Designing a small helical binder for hydantoin racemase

The target is a hydantoin racemase from Pseudomonadota, an enzyme that interconverts the mirror-image forms of substituted hydantoins. The site is a largely helical surface with a hydrophobic middle and several arginines around its rim.

The target sequence, which may be one domain of the protein: MLGIIRVLTHDDPNFVGEHGRLIQQAWGISSVSRCIDDQRTGIFDAESEALAVPKIVELGKELEAEGCNALFLSCAADPGLALLRQAVAIPVVSAGSASASVAAMLNRPVAVMGIGAQAPQPFRQLLGEAVLYARPEGIFNTTDLLTPQGREAALACADQLYRQGIEVIAFSCTGFSTIALAGAINQQLGKIAIDAVSAAGLFISQLAPR

The starting design, a 64-residue minibinder: QFKFSRAELVEMLKKARPALAEIYGDEGDPDFDYRAKALVKAMLRYLFGDDDDDDDDLDDFFDF

Here is the predicted structure of the unmutated complex.
Amino acid sequence: MLGIIRVLTHDDPNFVGEHGRLIQQAWGISSVSRCIDDQRTGIFDAESEALAVPKIVELGKELEAEGCNALFLSCAADPGLALLRQAVAIPVVSAGSASASVAAMLNRPVAVMGIGAQAPQPFRQLLGEAVLYARPEGIFNTTDLLTPQGREAALACADQLYRQGIEVIAFSCTGFSTIALAGAINQQLGKIAIDAVSAAGLFISQLAPR
Amino acid sequence: QFKFSRAELVEMLKKARPALAEIYGDEGDPDFDYRAKALVKAMLRYLFGDDDDDDDDLDDFFDF
Repeated sequence: MLGIIRVLTHDDPNFVGEHGRLIQQAWGISSVSRCIDDQRTGIFDAESEALAVPKIVELGKELEAEGCNALFLSCAADPGLALLRQAVAIPVVSAGSASASVAAMLNRPVAVMGIGAQAPQPFRQLLGEAVLYARPEGIFNTTDLLTPQGREAALACADQLYRQGIEVIAFSCTGFSTIALAGAINQQLGKIAIDAVSAAGLFISQLAPR
Repeated sequence: QFKFSRAELVEMLKKARPALAEIYGDEGDPDFDYRAKALVKAMLRYLFGDDDDDDDDLDDFFDF
């Protein structure tokens, strides 16, 4: 049983369980999803991240105690990943390092695409501090991304990267999972885009020895 | 869609080791190379689908 940690407090169980449904669909992995408390605006700066980290660690310990045998930290910034790994005995996969690791394994010209000011630290560590980063025009949060105009802006951003000679786009926002952008890019552009939630599912799928 | 040369598959396997080591640790696991091969195979199926061209090449390379 996979335990999924959402770093945005939300009351709708469908929203909270969305990443687990995506992983179940792509990898056939059963999961339970929970969000941390008192984090309704999520993680957007160093202060909000610092507030979230102790709650992430405590939720991870609760999920382990309830019988989860692996954790997915569903945030592309990997907030508190090292501390979480120290606090539990079960494997922990995080969305940022998962997405960046898939890009690294492909070993092709790569860019990171997100909605923040810069590529999150796991991407810079794994792909280099100078890795090309882009964000769709006019997109400042996941709500903007969920509109038809936001989706068009994201596709245009990706297309511009591919036209510059980029072969792989690593997504650094799980909001792109919500709009199925990687699949759309594969179908409409014939190009490689790495969905962060599905990339985490890849690593989780390989936790069981063969 | 994508054909992978032997050199490209070798590089993917080399890059898979640090990724696998992060998940499990890489110290002395007798199945480590098998699991790295499985990770690369799973990644390519996920990204490029289940095209029979890709599956045949992967099976030949990885000895599965």

Every structure and binding effect described here is computed, not measured.

At the outset, the binder's first helix rests Met12, Lys15, Ala19 and Ile23 on the site, and its second adds Leu39, Met43, Tyr46, Leu47 and Phe48. Together they cover a patch that includes the target's Met105, Leu106, Leu202 and Phe203. All substitutions are in the binder, and each design is made from and compared with the working design, the best one so far.

1. What does M12E+A16I do to the first helix? The binder's Met12 lies against target Leu106, while its Ala16 grazes target Met105. The pair is predicted to weaken binding greatly, and the starting design stays. No reliable bound structure emerges, so the new contacts are unknown. A charge beside a leucine could be costly, as could a bulky residue in a tight space, but the two effects cannot be separated.

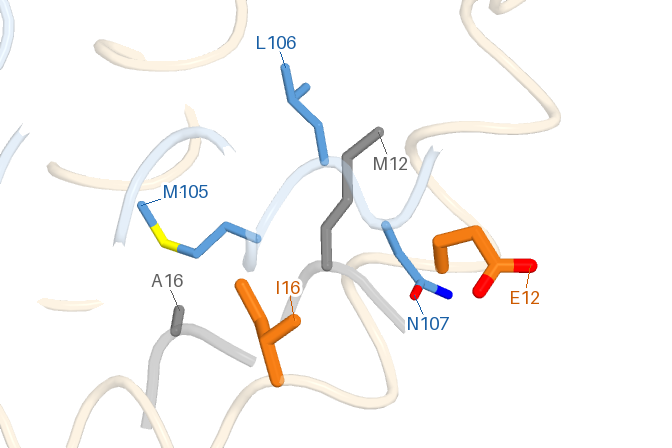
M12E+A16I is overlaid on the earlier design's pose near target Met105, Leu106 and Asn107, with old side chains in gray, new ones in orange and target residues in blue. Dashes in these pictures mark polar contacts in a single prediction; the text goes by what most predictions agree on, which may be fewer bonds.

2. How does Y24K+L39I fare? Binder Tyr24 hydrogen-bonds to the backbone of target Gln206 and Leu207, and binder Leu39 nestles among target Met105, Leu202, Phe203 and Gln206. This design is expected to reduce affinity and is dropped. Lys24 finds no lasting partner, Ile39 retains only target Gln206, and binder Ile23 loses target Phe203. Either substitution could be loosening the fit.

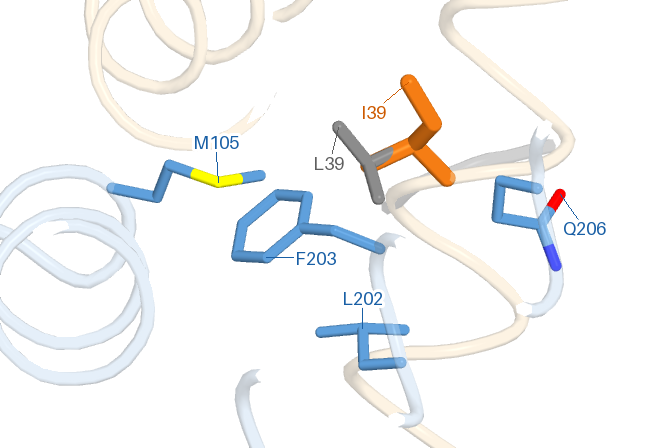
L39I is shown with target Met105, Leu202, Phe203 and Gln206.

3. What about A38L+L39S, in the second helix? Binder Ala38 only brushes target Gln206, whereas its neighbor Leu39 sits in the hydrophobic patch. Predicted binding is about the same, so the working design stands. Both new side chains make only glancing contact. Binder Ala19 trades target Phe203 for Ser101 and Met105, and binder Glu22 loses its salt bridge to target Arg85. A resettled first helix may make up for the missing leucine contacts.

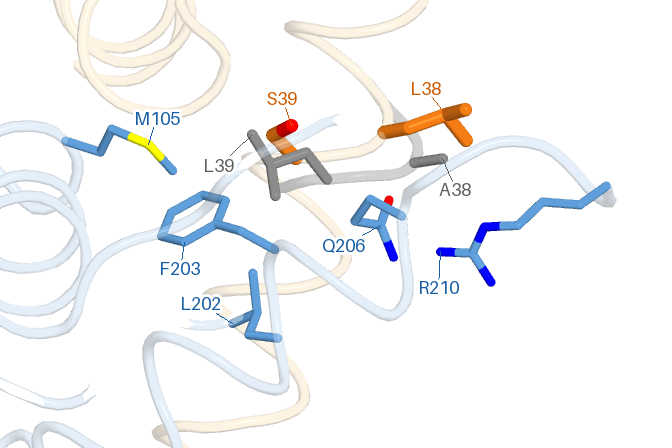
A38L+L39S appears beside target Met105, Leu202, Phe203, Gln206 and Arg210.

4. Does the hydroxyl added by F48Y matter? Binder Phe48, in the second helix, touches target Leu106 and Ile192. The substitution is expected to enhance affinity, and it joins the working design. Tyr48 keeps only the Ile192 contact. Binder Leu47 now reaches that residue too, and binder Arg35 hydrogen-bonds to the backbone of target Ala208, although binder Tyr24 loses its backbone bonds. A more polar ring may favor a slightly different seating of the helix.

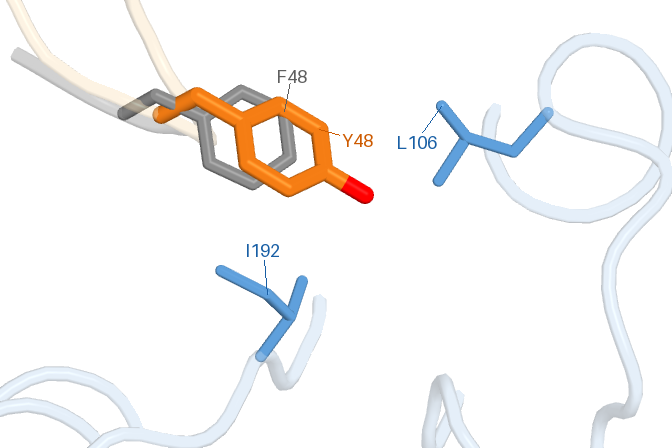
F48Y is shown with target Leu106 and Ile192.

5. What follows from L39I+Y46R? Binder Leu39 occupies the central patch, and binder Tyr46 leans on target Trp27 and Ser198. Together the substitutions are predicted to weaken binding, and neither is kept. Ile39 has the same partners as leucine, while Arg46 touches target Trp27 and hydrogen-bonds to the backbone of target Ala26. These contacts do not explain the loss.

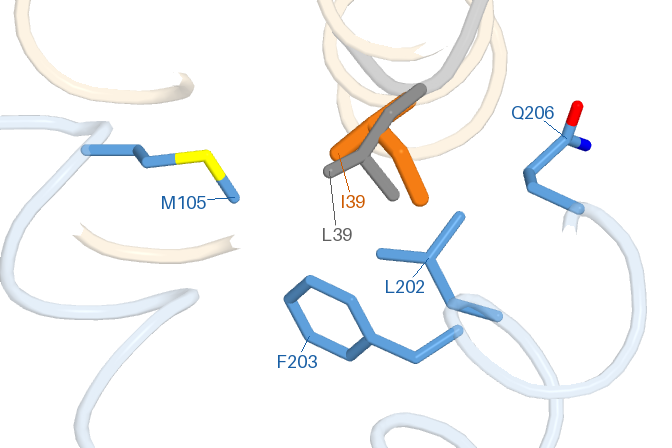
L39I sits among target Met105, Leu202, Phe203 and Gln206.

6. How does the first helix respond to K15N+A16E? Binder Lys15 and Ala16 both contact target Met105, and the lysine hydrogen-bonds to target Asn107. The change is expected to reduce affinity sharply and is discarded. The binder can no longer be placed with confidence. Asparagine may be too short to stand in for lysine, or glutamate may bring a charge against a nonpolar surface.

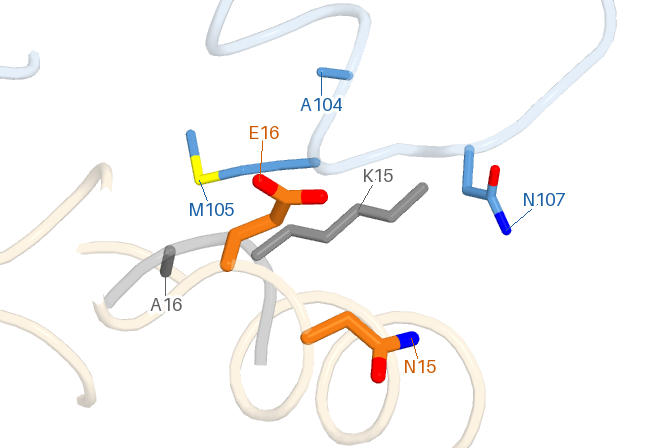
K15N+A16E is overlaid on the earlier design's pose beside target Ala104, Met105 and Asn107.

7. What does reversing a charge with R6D do? Binder Arg6, early in the first helix, has no stable contact with the target. Predicted affinity is essentially unchanged, and arginine stays. Aspartate finds no partner either, which probably explains the indifference.

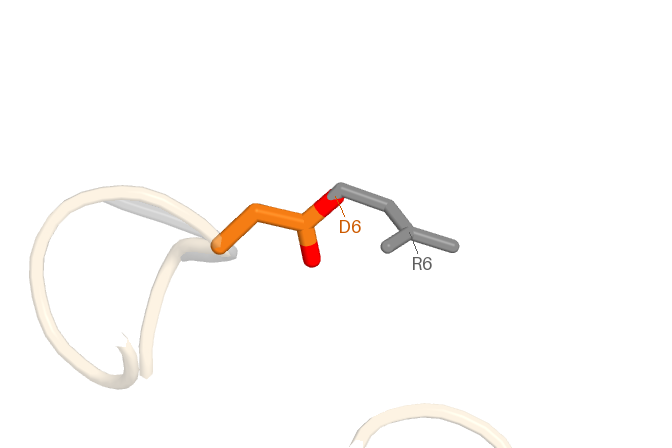
R6D is shown with no target residue close enough to draw.

8. Does P18A+A36V change anything? Neither Pro18 in the binder's first helix nor Ala36 in its second steadily engages the target. Binding is predicted to hold level, and the pair is not adopted. The new residues also stay clear of the target, and the small contact shifts elsewhere, around target Ala104 and Met105, may cancel out.

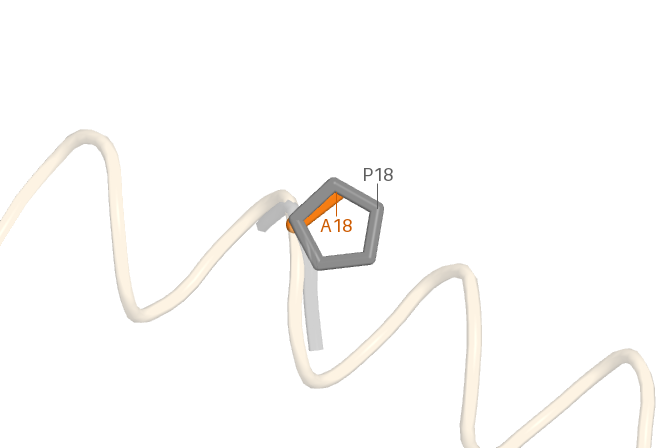
P18A appears without any target residue near enough to draw.

9. What happens when A42W puts a large ring on the second helix? Binder Ala42 just skims target Trp27, Leu202 and Gln206. Expected affinity hardly moves, so alanine remains. Tryptophan makes the same faint contacts, suggesting that its bulk points away from the target.

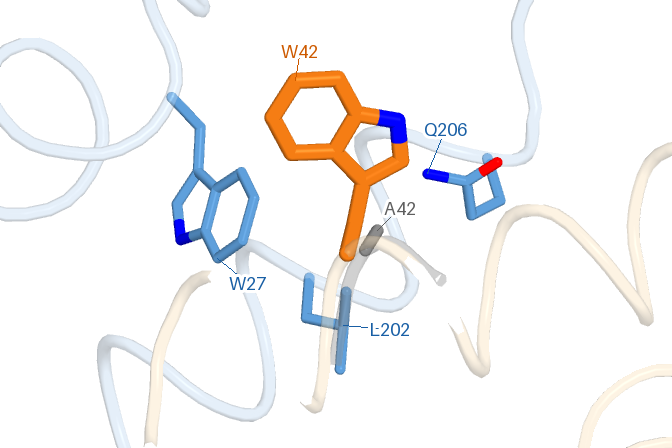
A42W is shown near target Trp27, Leu202 and Gln206.

10. And A19K? Binder Ala19 rests against target Phe203. Lysine here is predicted to weaken binding and is rejected. It keeps that contact, touches target Ser101 and hydrogen-bonds to target Ser97, but it also brings a positive charge close to target Arg85. Repulsion plausibly outweighs the added contacts.

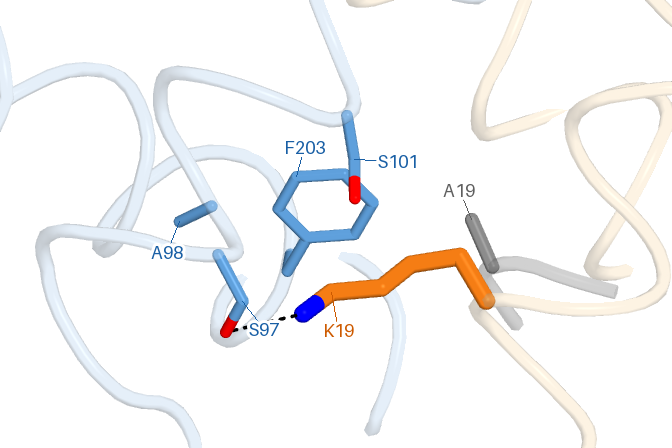
A19K appears with target Ser97, Ala98, Ser101 and Phe203.

11. What comes of A42Q+D57E? Binder Ala42 lies at the fringe of target Trp27, Leu202 and Gln206, and binder Asp57, in the third helix, has no regular target partner. The pair is predicted to strengthen binding, and both substitutions enter the working design alongside F48Y. Gln42 touches as lightly as alanine does, and Glu57 remains unengaged. The contacts neither explain the gain nor show which substitution supplies it.

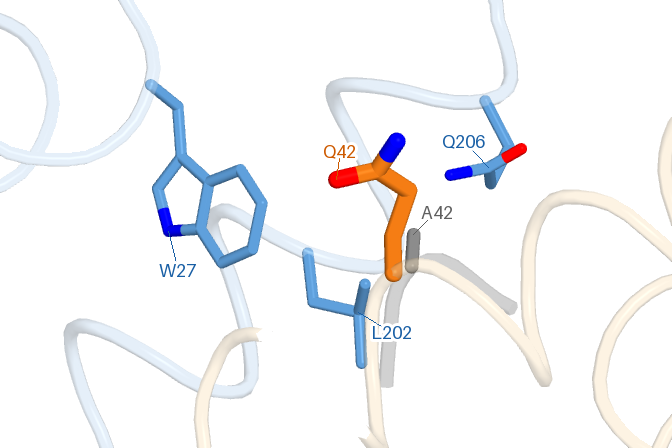
A42Q is shown near target Trp27, Leu202 and Gln206.

12. What does Y46R do alone? Binder Tyr46 contacts target Trp27 and Ser198 and now hydrogen-bonds to the backbone of target Asp195. No clear change in affinity is expected, and tyrosine stays. Arg46 still meets target Trp27 and bonds instead to the backbone of target Ala26, apparently an even trade. This points toward L39I as the liability in design 5, although the background differs.

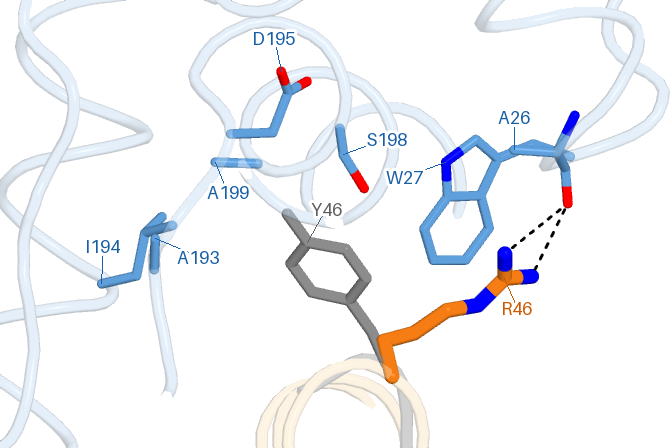
Y46R is drawn with target Ala26, Trp27, Ala193, Ile194, Asp195, Ser198 and Ala199.

13. How does Y48I compare? Binder Tyr48 lies against target Ile192. Isoleucine is expected to reduce affinity by a wide margin, so tyrosine is retained. Ile48 loses that contact and merely grazes target Asn186, while farther off the binder's Ala16, Ile23 and Asp31 each lose a contact. Since phenylalanine and tyrosine both reach target Ile192, the length and flat face of a ring probably help seat the binder.

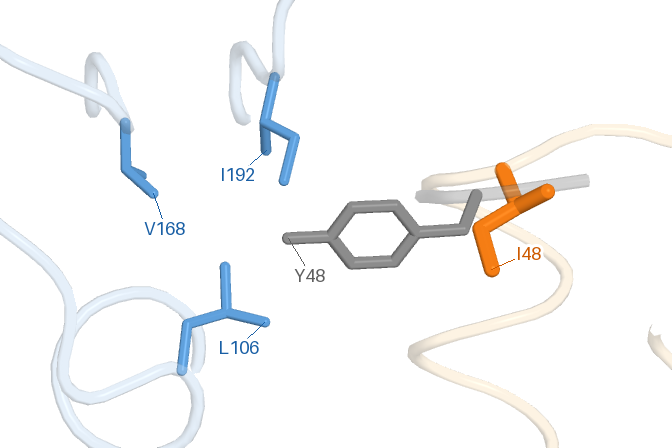
Y48I is shown with target Leu106, Val168 and Ile192.

14. What is the effect of shortening an acid with E22D? Binder Glu22 forms a salt bridge with target Arg85. Predicted binding is much as before, and glutamate is kept. Asp22 scarcely reaches the arginine, so the bridge seems to contribute little, as is common for ion pairs exposed to water.

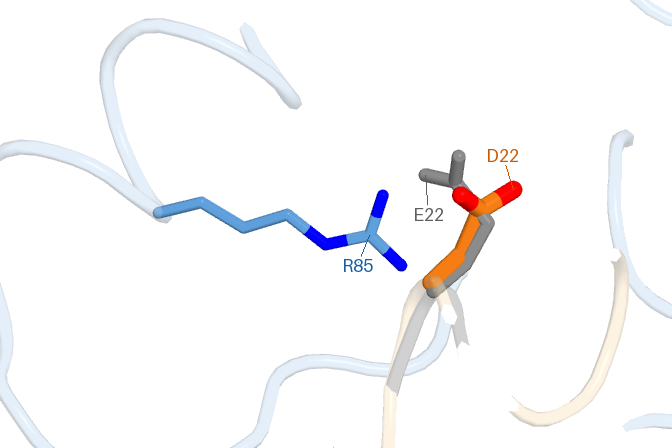
E22D appears beside target Arg85.

15. What does L39I do by itself? Binder Leu39 still contacts target Met105, Leu202, Phe203 and Gln206. The substitution is predicted to weaken binding, and leucine stays. Ile39 keeps those partners, but the first helix shifts: binder Ala19 loses target Phe203, and binder Ile23 loses target Leu207. Because serine is tolerated here alongside A38L, the trouble may be isoleucine's branching next to the backbone more than any need for a large hydrophobic residue.

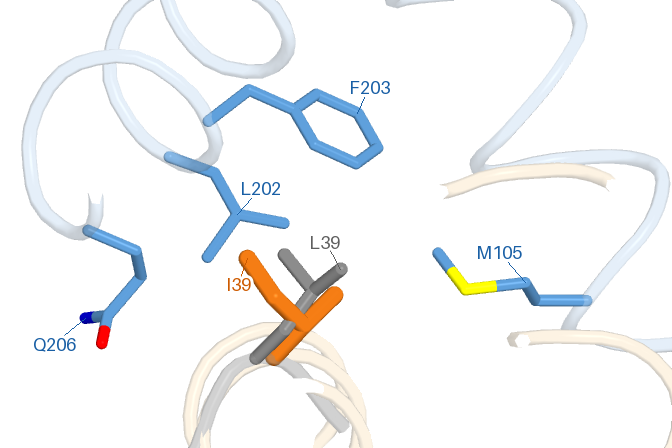
L39I is drawn against target Met105, Leu202, Phe203 and Gln206.

The best design overall is design 11, carrying F48Y+A42Q+D57E. It is predicted to bind far more strongly than the starting design, and its interface is modelled with confidence.

Its sequence: QFKFSRAELVEMLKKARPALAEIYGDEGDPDFDYRAKALVKQMLRYLYGDDDDDDDELDDFFDF

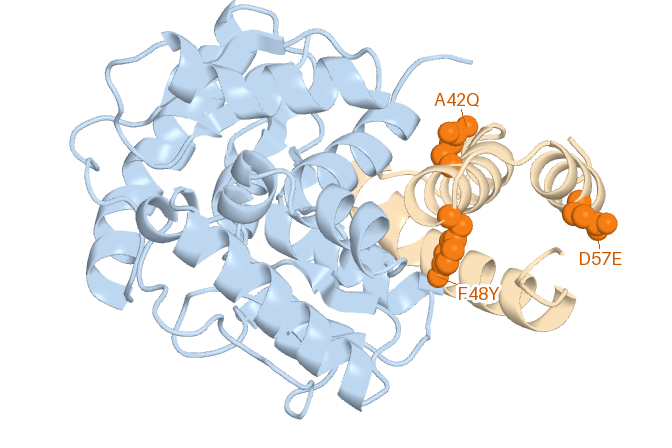
The whole final complex shows the target in pale blue and the binder in pale orange, with the side chains changed by F48Y+A42Q+D57E as orange spheres.

The predictions favor a binder that lays two helices across the target's hydrophobic patch. On the binder's first helix, Met12, Ala16, Ala19 and Ile23 supply a nonpolar face, and Lys15 adds hydrogen bonds to target Ala104 and Asn107. On the second, Leu39, Met43 and Leu47 cover the patch, though the latter two are never varied. Binder position 48 favors an aromatic ring against target Ile192, with tyrosine ahead of phenylalanine, and position 46 accepts tyrosine or arginine beside target Trp27. Binder Gln42 and Glu57 are favored as a pair, while the charge at position 6 and the length of the acid at position 22 matter little.

The predictions disfavor isoleucine at binder positions 39 and 48, lysine at position 19 near target Arg85, and the paired changes at positions 12, 15 and 16 that bring an acid toward target Met105 and Leu106.